A helical tyrosine, set among leucines and bordered by charged side chains, was the most distinctive residue of the site studied on the target, a methyltransferase domain-containing protein from Bacillota.

Target sequence: MNKPYYLAYEERYKKVHSMNIAWFGSRPTLEVLKWVEEYQIPGNEVILEVGCGEGRDLIYLAGLGYRVKGVDISPTAIQYCKKLARKREVEIDLLVCDGLYLVDELGAETFNWIYSVGTLHMLVDQNHRDRFLKNIYQILKPGGKALLVNMGDGKEEYITDKTKAFEEEERNHPDGVIRVASTSCRKVNWDYHLRELKKAGFTVEKQLSTENEEYGKCMTVYLTKES

The starting design was an 89-residue minibinder that faced this site with its third and fourth helices.

Starting sequence: MSKKEKIKKLYKFFKNLFKSVKPGKKPTKKQQKKAEKDAKEVEKSFEPEDVELIIMLRAIERAVRQGEALSKSRQEATLERVKEEEEEE

The two are predicted to dock like this:
Amino acid sequence: MNKPYYLAYEERYKKVHSMNIAWFGSRPTLEVLKWVEEYQIPGNEVILEVGCGEGRDLIYLAGLGYRVKGVDISPTAIQYCKKLARKREVEIDLLVCDGLYLVDELGAETFNWIYSVGTLHMLVDQNHRDRFLKNIYQILKPGGKALLVNMGDGKEEYITDKTKAFEEEERNHPDGVIRVASTSCRKVNWDYHLRELKKAGFTVEKQLSTENEEYGKCMTVYLTKES
Amino acid sequence: MSKKEKIKKLYKFFKNLFKSVKPGKKPTKKQQKKAEKDAKEVEKSFEPEDVELIIMLRAIERAVRQGEALSKSRQEATLERVKEEEEEE
Repeated sequence: MNKPYYLAYEERYKKVHSMNIAWFGSRPTLEVLKWVEEYQIPGNEVILEVGCGEGRDLIYLAGLGYRVKGVDISPTAIQYCKKLARKREVEIDLLVCDGLYLVDELGAETFNWIYSVGTLHMLVDQNHRDRFLKNIYQILKPGGKALLVNMGDGKEEYITDKTKAFEEEERNHPDGVIRVASTSCRKVNWDYHLRELKKAGFTVEKQLSTENEEYGKCMTVYLTKES
Repeated sequence: MSKKEKIKKLYKFFKNLFKSVKPGKKPTKKQQKKAEKDAKEVEKSFEPEDVELIIMLRAIERAVRQGEALSKSRQEATLERVKEEEEEE
């Protein structure tokens, strides 16, 4: 049985961490900070990040005193995040978990606050995207809110060849050009994205075109699970 | 007010607060009320788009208002984070 294409990111983390560097920068995702501030999320409520990677957002929020939990399918990324959390003397609840199995691992209707940055766009198969979105919806409490941030200008459609996800390619990195697993990516237009979100059960509160350092142009959505 | 001036104002607020509230010790009610008053005054200088400054200010003020003891490392990390914002200018 072949490894799922979306596990290729584990190989990328292994490569860069063996070089004593992080794949992502240390700056927090501005969209996440805006979302946290807009809802004035209480410090005593848990904020879950799905696809937390190396933990740059979790570490930042934990340093501000928020209660945070992170899940990622990559054991390597989680290990790095644990090491960084210990170095920064913050407590973060971390779990290696496939985003397609969140309900099984975390339980239905458990969280009021969930965000995910750059995870959905790695899923090229629509059944995987639908399952990811449905799982996030199901672990939200009634009235709970989610933030999703993914690459795309909302018009251009793009899909990588998932059979090549584990092949290495040269990528620019602040520390130079690095050969890493190419991974997978899919960009959808706004009509498509809104339909898949509503199919999962979400109410879309905001639809924003944003831009950030890591991904460039992004589709950012504020989501609610109705009470 | 320029972003540089806002950052300096936030840094001064944290520096003064951490001189008053010793590391690892719970703030007194007097310190809690003073922190709330001073934070409100600092926040008047911020615009809605100053989200990183606003969230840093409110997180520390909330912890103090609730009587939370702030560790030495958290106080130092808070000051370091504000300095990092200045360097981006």

All structures and binding outcomes described here came from computation, not from measurement. Each round introduced mutations into the template, meaning the best design up to that point.

## Round 1: S73K

S73K, in binder helix 4, left predicted affinity about the same. The serine had formed a hydrogen bond with target E89, and the lysine instead lay against that glutamate in a salt bridge. Elsewhere, binder I54 lost contact with target E37, and binder R81 came near the like charge of target R88, which may have offset any gain. The template was retained.

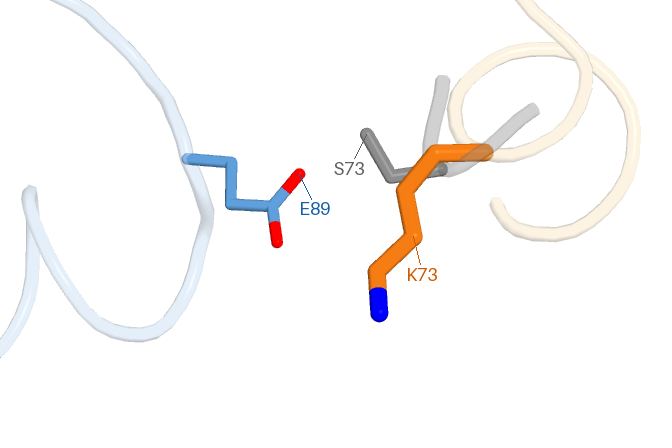
S73K beside target E89, with the old side chain in gray, the new one in orange and target residues in blue. These views use one predicted model apiece and draw its polar contacts as dashes; the text follows the consensus of the predictions, so the two can differ.

## Round 2: R74D

The helix 4 mutation R74D was predicted to impair binding. Arginine had made a hydrogen bond to the backbone of target L64, whereas the variant could not be placed reliably on the target. Aspartate is short and cannot donate to a backbone carbonyl, so loss of that bond was a plausible cause. R74 stayed.

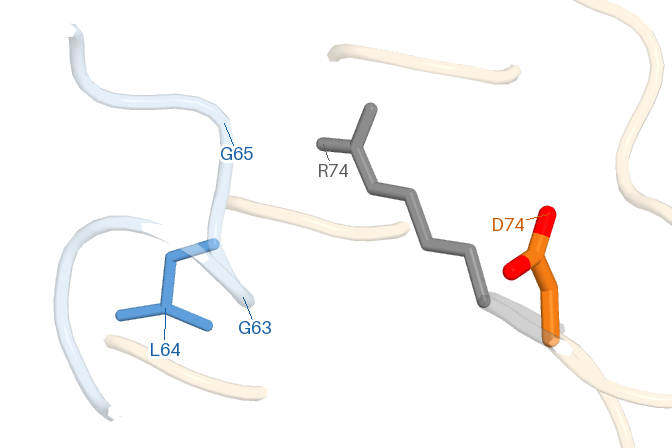
R74D with target G63, L64 and G65.

## Round 3: A77F

A77F, also in helix 4, gave a better predicted binder. Alanine had made no consistent contact, but the phenyl ring reached target Y60 and G63. Glycine leaves room on a helix surface, and the ring probably filled that space beside the tyrosine. Binder S73 and E88 also settled against target E89 and R27, respectively. This variant became the template.

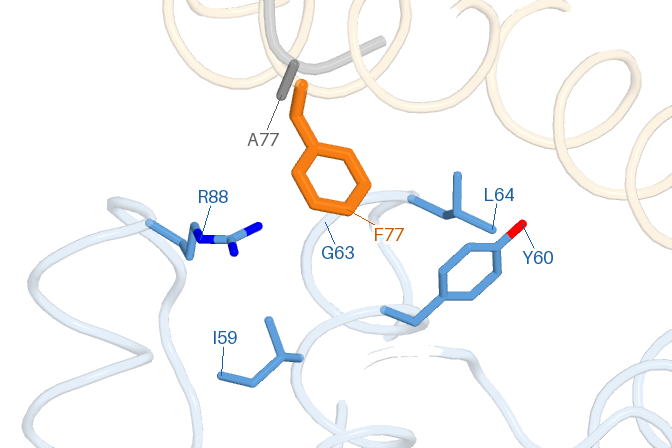
A77F with target I59, Y60, G63, L64 and R88.

## Round 4: R81Y

With R81Y in helix 4, predicted affinity was lower. Both side chains rested on target Y60, and the differences appeared in helix 3. Binder M56 gained contact with target Y60, but binder I55 lost target L64 and Y66, and binder I54 lost target E37. The rigid ring may have shifted how the neighboring helix sat. The mutation was dropped.

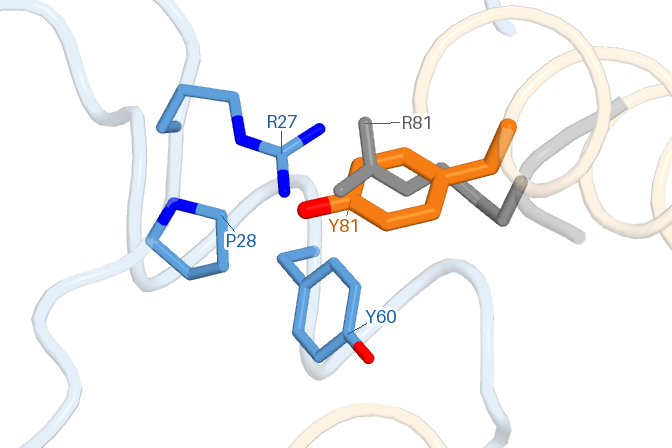
R81Y with target R27, P28 and Y60.

## Round 5: S2K, M56L and I60M

The modelled interface deteriorated when the loop mutation S2K was combined with M56L and I60M in helix 3. Binder positions 2 and 60 had no lasting contact before or after, and leucine at 56 only grazed target Y60 and L64, as methionine had. Binder I54 parted from target E37 and binder R81 approached target R88, but the same shifts had carried no net cost in round 1. The contacts therefore did not clearly explain the result, and the template stood.

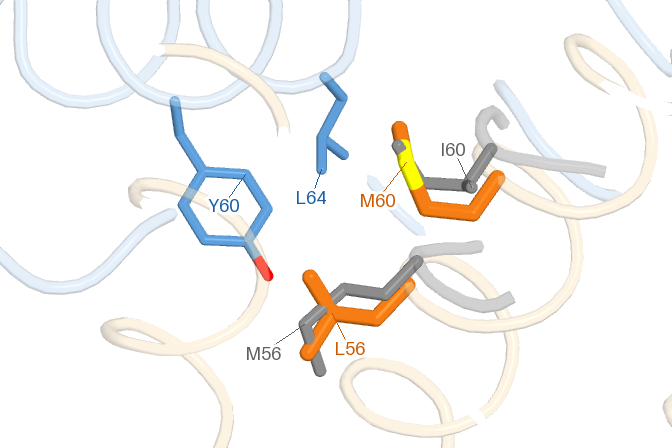
M56L and I60M with target Y60 and L64.

## Round 6: I55F

I55F, in helix 3, was predicted to improve binding greatly. Isoleucine had touched target V36, L64 and Y66. Phenylalanine kept these partners and added target L33, E37, Y60 and L61, suggesting that it filled a largely hydrophobic pocket which the smaller residue had only partly occupied.

Its neighbors adjusted as well. Binder E52 traded its salt bridge with target R27 for contact with P28 and a hydrogen bond to Y60. Binder V51 shifted from target L33 to L30, and binder I54 lost target E37. F55 joined F77 in the template.

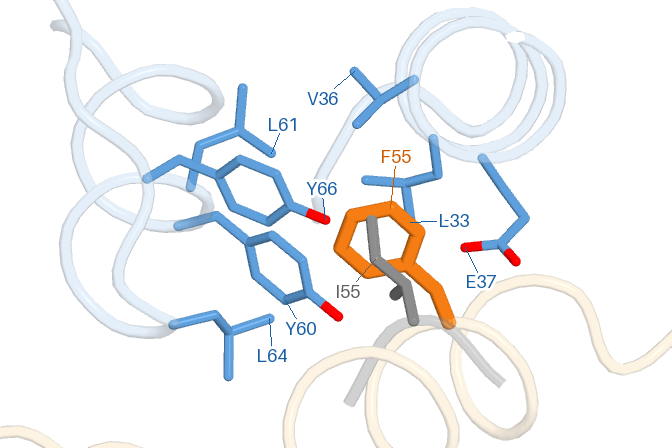
I55F among target L33, V36, E37, Y60, L61, L64 and Y66.

## Round 7: R58S, R62N and R81W

Together, R58S and R62N in helix 3 and R81W in helix 4 produced a much poorer predicted binder. Both helix 3 arginines had formed salt bridges with target E37. Serine offered it only a hydrogen bond, and asparagine merely brushed target Q40. Tryptophan stayed on target Y60 and reached R88, while binder E52 lost its hydrogen bond to target Y60 and paired again with R27. Losing the charge pairs at target E37 was a likely contributor, although no mutation was isolated. None was kept.

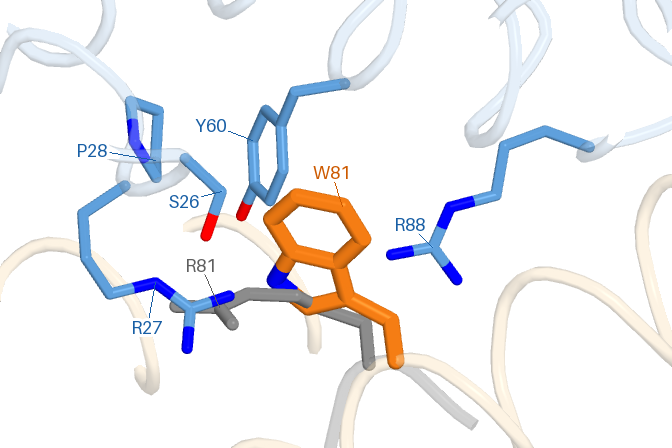
R81W with target S26, R27, P28, Y60 and R88.

## Round 8: V51D, M56F and R81D

Predicted affinity was far lower with V51D and M56F in helix 3 and R81D in helix 4. In the template, V51 had lain against target L30 and K34, M56 against target L64, and R81 against target Y60. The variant had no dependable binding position from which to read new contacts. Carboxylates are costly to bury against nonpolar surfaces and a phenyl ring could have crowded the interface, but these possibilities could not be separated. The template was unchanged.

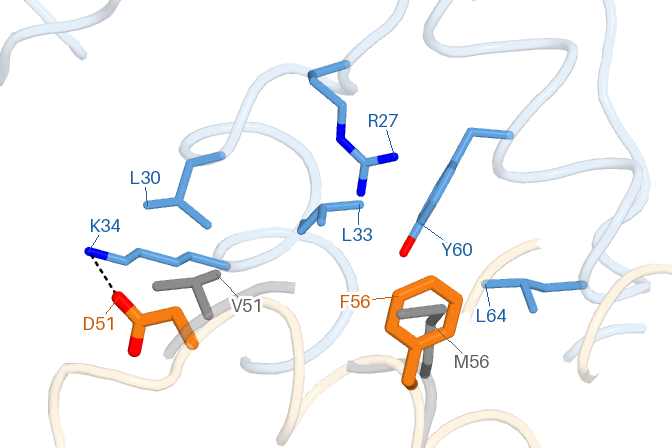
V51D and M56F with target R27, L30, L33, K34, Y60 and L64.

## Round 9: I54L

I54L, in helix 3, made no appreciable difference to predicted binding. The isoleucine had been without a stable target contact since round 6, and leucine gained none. The result suited a conservative exchange outside the contact surface, and I54 remained.

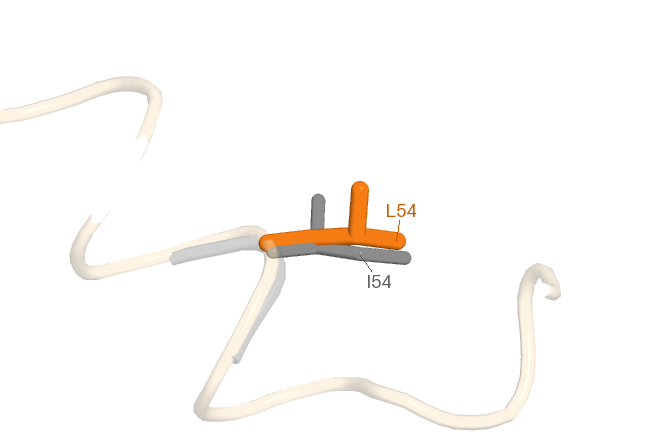
I54L, with no target residue near enough to be drawn.

## Round 10: A59T, E76K and E85D

The modelled interface improved with A59T in helix 3 plus E76K and E85D in helix 4. Alanine had scarcely reached target Y66, whereas threonine lay against it and formed a hydrogen bond. Binder E76 had sat near the like charge of target E89, and lysine turned that pairing into a salt bridge. Binder position 85 had no persistent contact with either side chain. The first two mutations were thus the likelier contributors, though neither was tested alone. All three entered the template.

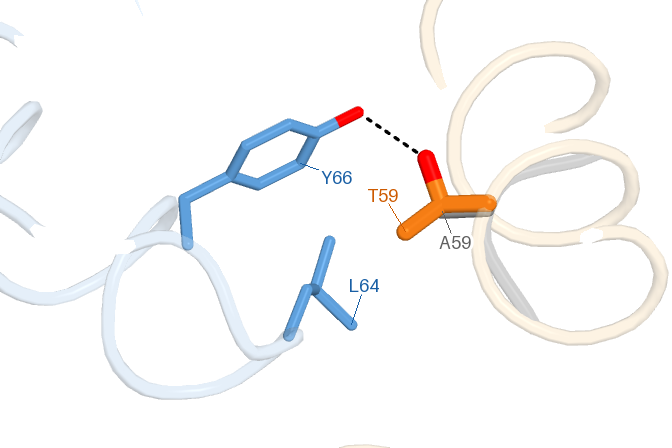
A59T with target L64 and Y66.

## Round 11: R74Q

After R74Q in helix 4, predicted affinity was essentially unchanged. Glutamine reproduced the arginine's hydrogen bond to the backbone of target L64 and its contacts with target L64 and G65. Taken with round 2, this suggested that the position needed a hydrogen-bond donor with enough reach more than a positive charge. The template kept arginine.

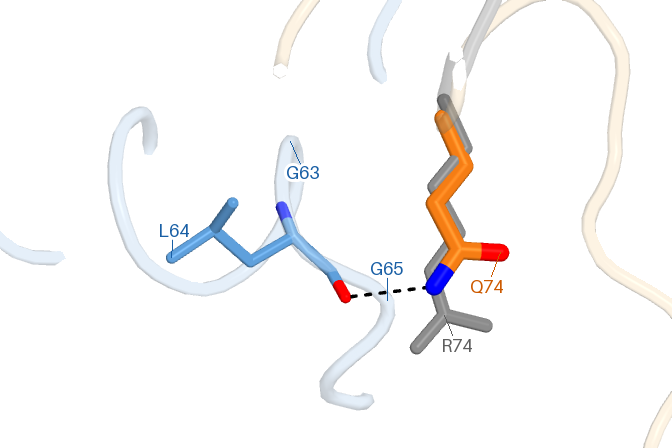
R74Q with target G63, L64 and G65.

## Round 12: F55I, R58Y and R74V

F55I and R58Y in helix 3, combined with R74V in helix 4, were predicted to impair binding severely. No trustworthy placement of the variant emerged. The mutations removed the ring in the hydrophobic pocket, a salt-bridge partner of target E37 and the donor to the backbone of target L64. Round 6 suggested that returning to isoleucine was costly, but the share of each mutation was unknown. All were discarded.

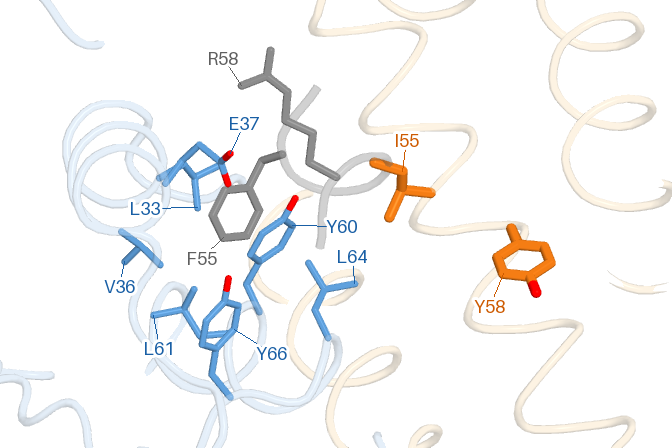
F55I and R58Y, with the variant laid onto the template's pose, among target L33, V36, E37, Y60, L61, L64 and Y66.

## Round 13: F55Y

F55Y, in helix 3, yielded a far poorer predicted binder. Tyrosine retained most of the phenylalanine's contacts and formed a hydrogen bond with target Y66, but no longer touched target L61. Binder T59 lost its own hydrogen bond to target Y66, binder M56 left target L64, and the salt bridge between binder E80 and target R88 disappeared. The added hydroxyl probably fitted poorly in the nonpolar pocket and displaced the ring and its neighbors. F55 was retained.

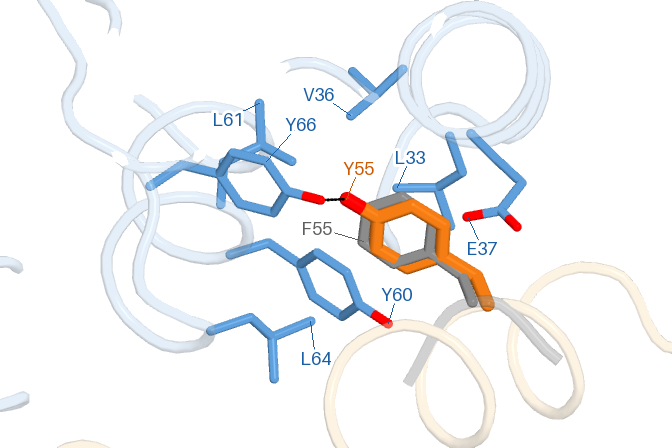
F55Y among target L33, V36, E37, Y60, L61, L64 and Y66.

## Round 14: K76R

Predicted binding held level with K76R in helix 4. Arginine formed a salt bridge with target E89 just as lysine had, so the positive charge seemed to matter more than the shape of the group carrying it. K76 stayed in the template.

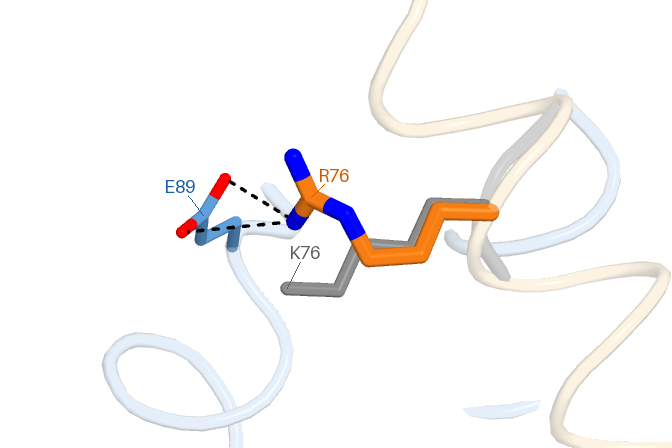
K76R beside target E89.

## Round 15: E52F

With E52F in helix 3, the modelled interface deteriorated. Glutamate had contacted target P28, L33 and Y60, with a hydrogen bond to the tyrosine. Phenylalanine touched target P28, L30 and L33 but lost Y60. Although binder M56 now reached that tyrosine, binder R81 drew near the like charge of target R88, and binder E88 no longer lay against target R27. The added nonpolar surface apparently did not make up for the hydrogen bond, and the mutation was not kept.

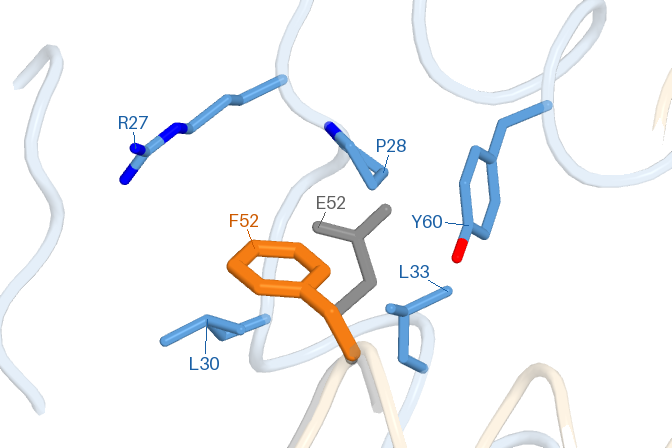
E52F with target R27, P28, L30, L33 and Y60.

## The resulting design

The best design overall was the template from round 10, which carried I55F, A59T, E76K, A77F and E85D. It was a far better predicted binder than the starting design, and its interface was modelled with confidence.

Final sequence: MSKKEKIKKLYKFFKNLFKSVKPGKKPTKKQQKKAEKDAKEVEKSFEPEDVELIFMLRTIERAVRQGEALSKSRQKFTLERVKEDEEEE

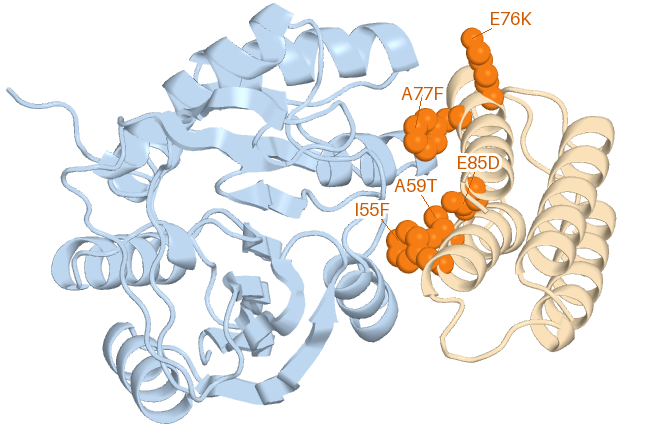
The whole final complex, with the target in pale blue, the binder in pale orange and side chains that differ from the start as orange spheres.

The predictions favored a nonpolar core built on binder F55, in the pocket lined by target L33, V36, Y60, L61, L64 and Y66, and binder F77, over target Y60 and G63. Around it, they favored matched polar groups on the binder: glutamate at 52 for target Y60, and a long donor, arginine or glutamine, at 74 for the backbone of target L64. Combined mutations gave less direct support to threonine at 59 for target Y66, arginines at 58 and 62 for target E37, and a positive residue at 76 for target E89.

The binder substitutions to avoid, according to the predictions, were isoleucine or tyrosine at 55, aspartate at 74, phenylalanine at 52 and tyrosine in place of R81. Aspartates at 51 and 81 were also suspect. Overall, the models favored aromatic rings where they appeared to fill spare nonpolar space, provided the surrounding hydrogen bonds and packing were largely preserved.